# Fitting a minibinder to a helical face of a bacterial nucleotidyltransferase

This site on a bacterial nucleotidyltransferase posed a problem of mixed chemistry. Its helices presented a tryptophan and several aliphatic side chains among glutamates, arginines and glutamines, so a binder had to cover nonpolar surface while leaving polar groups with partners or access to water.

Target sequence: MIKYGKFRDLLKLVEEQHHRLQALAKQADTELWVLQAVKESAVQRFETCWDCLWKVLKRYLNEELNLPEVPNAPNPILRLAGGALILPSSVGQWLKYALTRIDTSHDYSGEKADIALAILDDFVKDAVALYEKMTQERWQSDL

Starting minibinder, 83 residues: NRRIQRYLGELRRGQAIVRRALREGVGSGAELRSFRQALLVMDTLLIDLPIARSTADDVTEAESEEVTRVLAEGRRAYAAATS

Computed backbone of the complex, before any changes:
Amino acid sequence: MIKYGKFRDLLKLVEEQHHRLQALAKQADTELWVLQAVKESAVQRFETCWDCLWKVLKRYLNEELNLPEVPNAPNPILRLAGGALILPSSVGQWLKYALTRIDTSHDYSGEKADIALAILDDFVKDAVALYEKMTQERWQSDL
Amino acid sequence: NRRIQRYLGELRRGQAIVRRALREGVGSGAELRSFRQALLVMDTLLIDLPIARSTADDVTEAESEEVTRVLAEGRRAYAAATS
Repeated sequence: MIKYGKFRDLLKLVEEQHHRLQALAKQADTELWVLQAVKESAVQRFETCWDCLWKVLKRYLNEELNLPEVPNAPNPILRLAGGALILPSSVGQWLKYALTRIDTSHDYSGEKADIALAILDDFVKDAVALYEKMTQERWQSDL
Repeated sequence: NRRIQRYLGELRRGQAIVRRALREGVGSGAELRSFRQALLVMDTLLIDLPIARSTADDVTEAESEEVTRVLAEGRRAYAAATS
């Protein structure tokens, strides 16, 4: 049986921090150090959630769809999942999340962090839809 | 790890703001908003720091317990000021 609890908990953290960041960015009096701390938190939460997501997706392809020889790397897994019609959006979009995750590993300048923050809304929607597909459960937001 | 060190610095900054407010009063207007923002950062990073440390042990249990205590006191003071 595939354990989805870690993926669910990590995705809730991304959803929460994305929401908080949007609210803080709209407030004129948000202090810079607060905004930067929440941005860095949101990037880490994206990284952690992404790393869990593709591993759970790997298990789903192997154990639920009984596909043979499922790869052990994000891009081949995403292509396989796209061919199996279980991704809620294009394979290209999902490959963009994978590339964004790699880019944040190498970036201390902040440019790649801003790119990651720009995709968070799409990522949360897609990850929630994938969670619901794999678990057969409705997403229950804590927001 | 630079992320962990930044988190610790931000937690300590939040703690200092909250401790000052607990001694001197939460304030109103801009001071109250700054206090609320400090609480938000502390709450966020208490969740994130253990996750970041999954491969490193940079934060002691004593530091984490102290941040948790200061956050709880700050949240009660914020609720009292806004009720």

All complexes were modelled, so both structures and binding outcomes were predictions rather than measurements.

At the start, binder helix 1 ran past target W33, A37, E40 and Q44. Helix 2 combined nonpolar packing with salt bridges to target D29, R20 and R45. Each variant carried one substitution and was compared with the working design, the best obtained up to that point.

## E to W at position 10

Replacing E with W at position 10 enhanced predicted binding. The glutamate, on binder helix 1, had rested against target A37 alone, whereas tryptophan reached W33, Q36, A37 and E40. Its broad ring probably buried more surface, and the change also removed a negative charge near target E40. Although binder R2 lost its packing against target Y108, this variant became the working design.

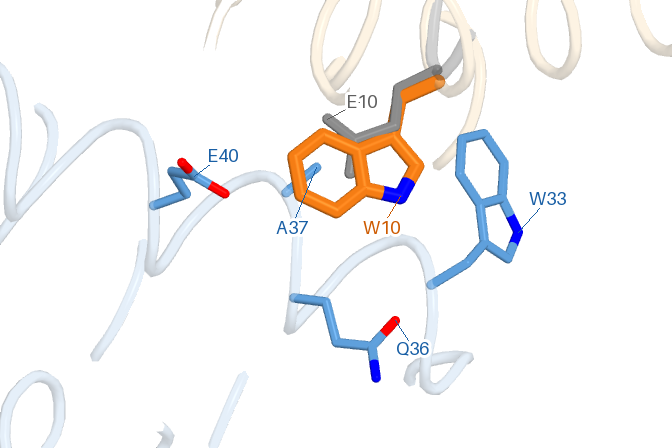
E to W at position 10, with the old side chain in gray, the new one in orange, and target W33, Q36, A37 and E40 in blue. In every panel, a dashed line is a polar contact in that particular model; the description keeps to bonds found in a majority of the models.

## R to L at position 13

The variant with R to L at position 13 was predicted to lose a great deal of affinity. Arginine on helix 1 had lain against target W33, but leucine found no lasting partner. The interface also rearranged: binder R3 lost its salt bridge to target E40, binder E66 approached that same negative residue, and binder E73 met target W33. The penalty may have reflected this wider shift, and R13 was retained.

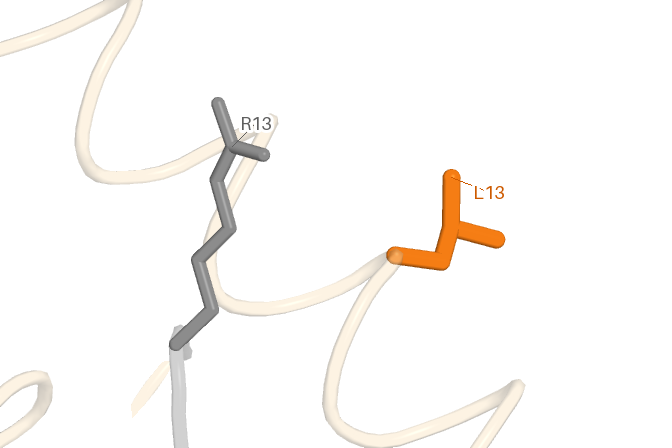
R to L at position 13, with the old binder superimposed on the new pose.

## R to E at position 19

R to E at position 19 probably made a better binder, according to the prediction. Neither side chain at this helix 1 position made steady contact with the target. Elsewhere, binder I51 slipped from target T48 and binder D43 came near the like-charged target E16, so the contacts did not explain the gain. E19 joined W10 in the working design.

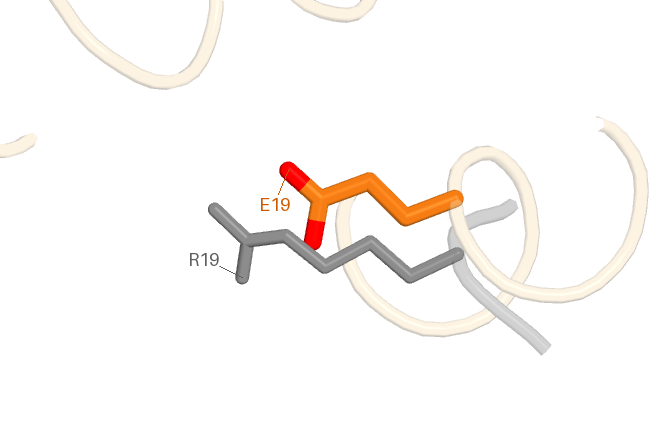
R to E at position 19, with no target residue near enough to draw.

## R to S at position 3

The computed effect of R to S at position 3 on binding was neutral. Arginine, early in helix 1, had formed salt bridges with target E40 and E47 and leaned against E40 and Q44. Serine offered only a hydrogen bond to E40, suggesting that the bridges brought little net benefit, as is common when water competes for the charges. The working design kept R3.

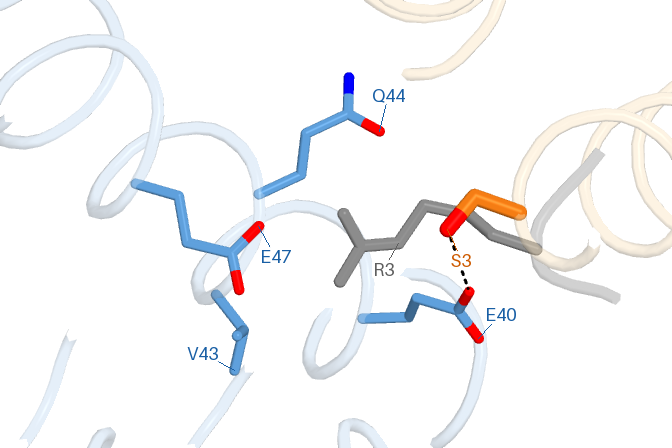
R to S at position 3, beside target E40, V43, Q44 and E47.

## W to F at position 10

With W to F at position 10, the binder was predicted to hold the target about as firmly. Phenylalanine kept the contacts with target Q36 and A37 but not those with W33 and E40. A smaller aromatic ring apparently sufficed, though W10 stayed in the working design.

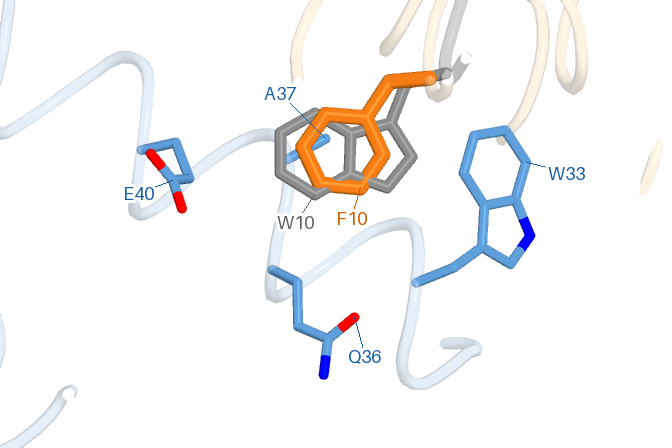
W to F at position 10, with target W33, Q36, A37 and E40.

## I to E at position 51

Changing I to E at position 51 diminished predicted binding. Isoleucine on helix 2 had only grazed target Q44 and T48. Glutamate settled against T48, while binder D43 lost its salt bridge to target R20. Drawing a carboxylate partly out of water without a countercharge may have been costly. The substitution was dropped.

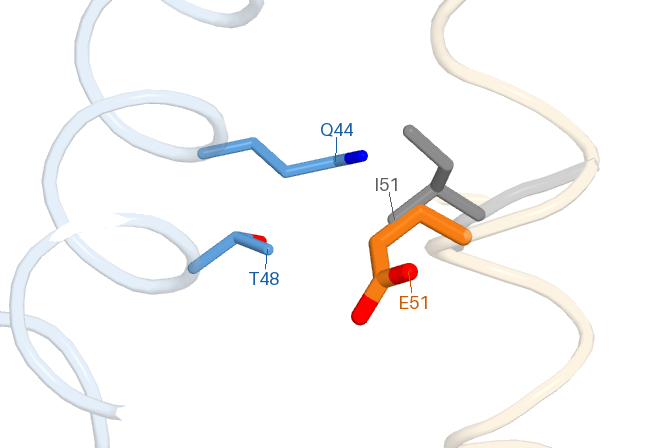
I to E at position 51, near target Q44 and T48.

## R to I at position 3

The variant with R to I at position 3 was expected to keep roughly the affinity of the working design. Isoleucine gave up the salt bridges to target E40 and E47 but still touched Q44, again suggesting that the charge was dispensable. It was not carried forward.

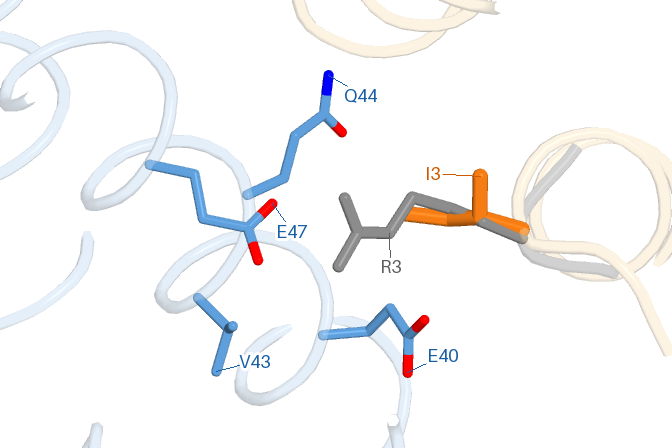
R to I at position 3, with target E40, V43, Q44 and E47.

## R to K at position 3

R to K at position 3 probably made a worse binder, as modelled. Despite its positive charge, lysine formed neither of arginine's salt bridges and made only a hydrogen bond to target Q44. Serine and isoleucine had lost those bridges without penalty, so the contacts left this decline unexplained. R3 remained.

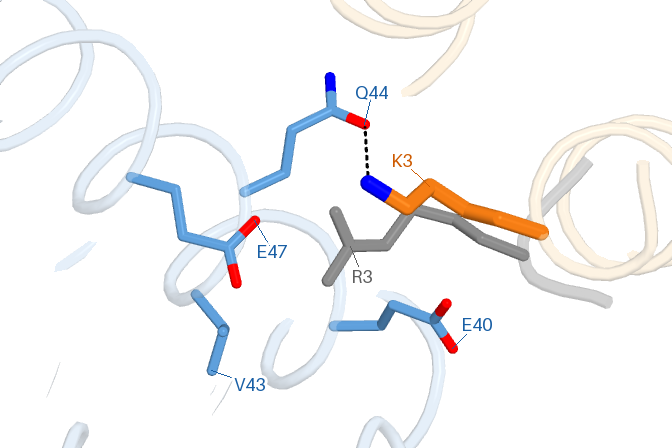
R to K at position 3, near target E40, V43, Q44 and E47.

## R to T at position 3

Judged against the working design, R to T at position 3 had a neutral effect on predicted binding. The short threonine merely brushed target E40 and Q44, and binder D48 lost its backbone hydrogen bond to Q44. Close contact from position 3 seemed unnecessary, and the working design was unchanged.

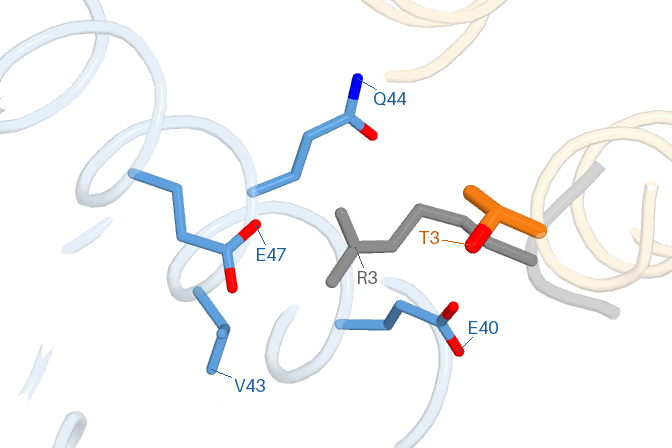
R to T at position 3, alongside target E40, V43, Q44 and E47.

## R to S at position 2

With R to S at position 2, the modelled binder held the target about as firmly as before. This helix 1 arginine had only skimmed Y108 in a target loop, and serine made no persistent contact, so there was presumably little to lose. The substitution was not adopted.

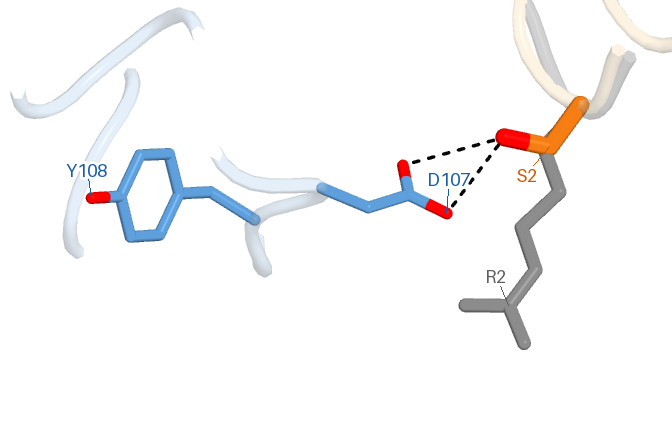
R to S at position 2, near target D107 and Y108.

## T to V at position 44

Exchanging T for V at position 44 left predicted binding essentially unaffected. Threonine on helix 2 had hydrogen-bonded to target Q17 and R20. Valine, similar in shape but lacking the hydroxyl, nestled against the same residues, and this packing may have offset the lost bonds. The binder kept T44.

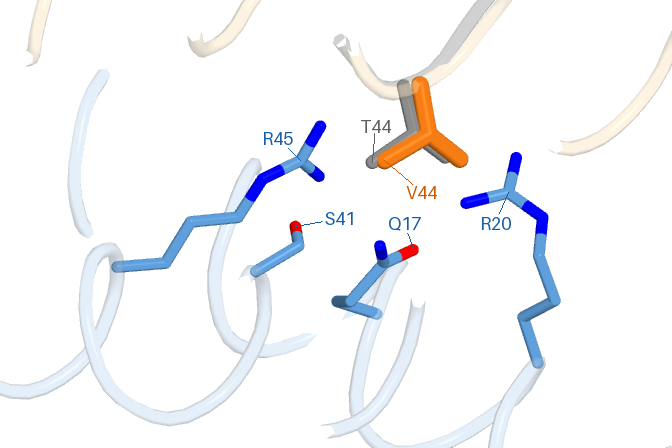
T to V at position 44, among target Q17, R20, S41 and R45.

## R to L at position 3

The variant with R to L at position 3 was predicted to retain about the same affinity. Leucine lay against target E40 and Q44, as arginine had, but could form no salt bridges, and binder D48 lost its backbone hydrogen bond to Q44. Like the other uncharged replacements here, it was tolerated but not adopted.

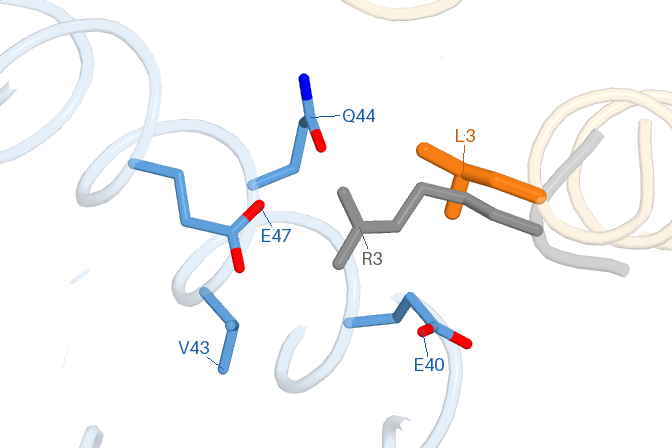
R to L at position 3, beside target E40, V43, Q44 and E47.

## A to T at position 52

A to T at position 52 was computed to give a probably weaker binder. Both side chains at this helix 2 position made only glancing contact with target Q44. However, binder Y7 lost its packing against Q44, binder D43 lost its bridge to target R20, and binder I51 moved onto target T48. The bulkier, branched threonine may have nudged its neighbours out of place, and A52 was kept.

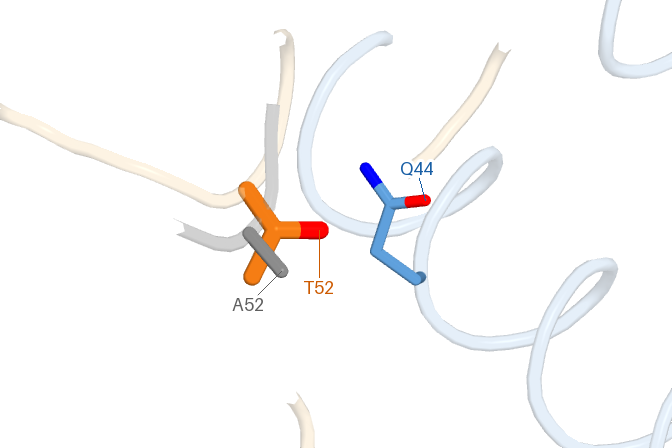
A to T at position 52, next to target Q44.

## I to S at position 17

The effect of I to S at position 17 was a reduction in predicted binding. Isoleucine on helix 1 had sat against target W33, whereas the small, polar serine had no stable contact. Loss of hydrophobic cover for the indole ring was the likely cause. I17 stayed.

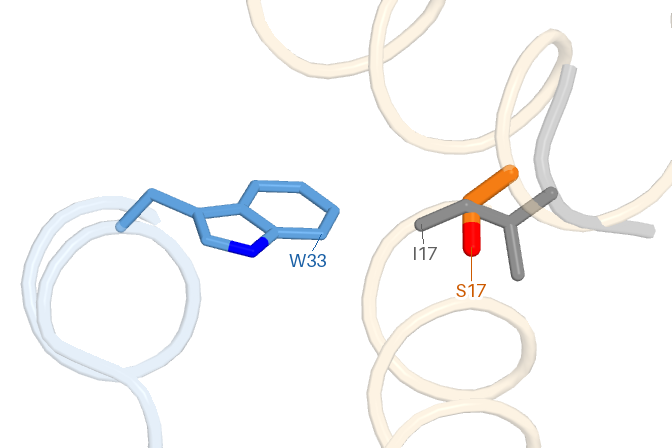
I to S at position 17, beside target W33.

## R to E at position 13

With R to E at position 13, the binder was expected to hold the target about as firmly. Glutamate preserved arginine's contact with target W33 despite the charge reversal. Set beside the leucine result, this suggested that a flexible, polar-tipped side chain lying along the ring mattered more than the sign of its charge. The working design kept R13.

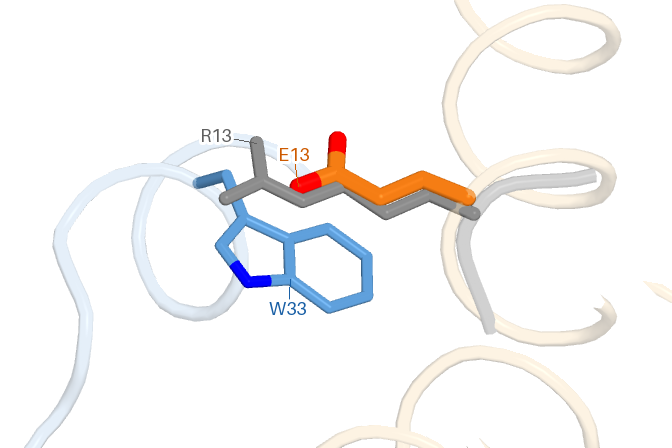
R to E at position 13, next to target W33.

## T to N at position 44

Predicted binding was largely unaffected by T to N at position 44. Asparagine kept the hydrogen bonds to target Q17 and R20 and added one to R45, while binder D48 stopped packing against R45. Binder D43 also lost its bridge to R20, so that loss alone was an uncertain explanation for the declines at positions 51 and 52. T44 was retained.

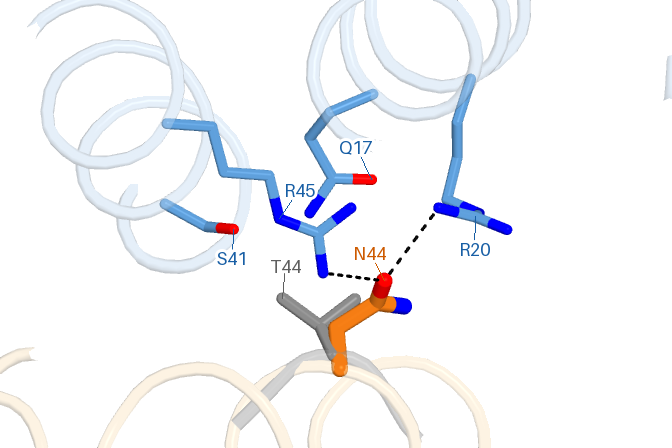
T to N at position 44, among target Q17, R20, S41 and R45.

## The final design

The best design combined E to W at position 10 with R to E at position 19. It was predicted to bind far better than the starting design, and its interface was modelled with confidence.

Final sequence: NRRIQRYLGWLRRGQAIVERALREGVGSGAELRSFRQALLVMDTLLIDLPIARSTADDVTEAESEEVTRVLAEGRRAYAAATS

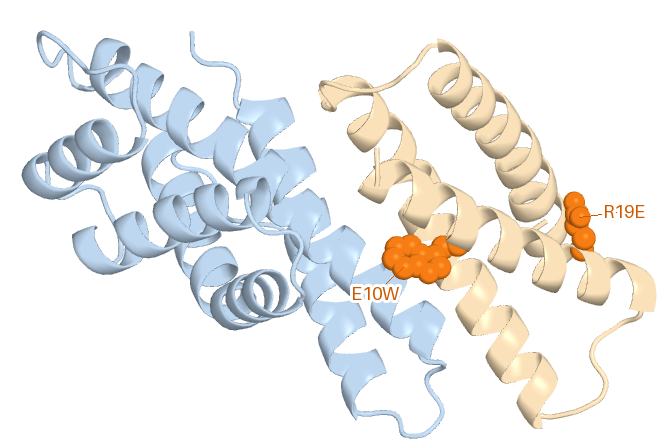
The final complex, with the target in pale blue, the binder in pale orange, and the substituted binder side chains W10 and E19 as orange spheres.

## What this target wanted from a binder

The predictions favored covering the patch around target W33 and A37. On binder helix 1, that meant an aromatic ring at position 10 (W or F), a hydrophobic side chain such as I at 17, and a flexible polar one at 13 (R or E). Away from the interface, E was preferred to R at 19 for reasons the contacts did not reveal.

On binder helix 2, L40, V41 and I47 supplied nonpolar packing, and R33, D43 and D48 supplied salt bridges, although none was tested by substitution. Position 44 accepted T, V or N. Near the binder's N terminus, position 2 accepted R or S, and position 3 accepted R, S, I, T or L.

The predictions argued most strongly against L at binder position 13, and also against S at 17, K at 3, E at 51 and T at 52.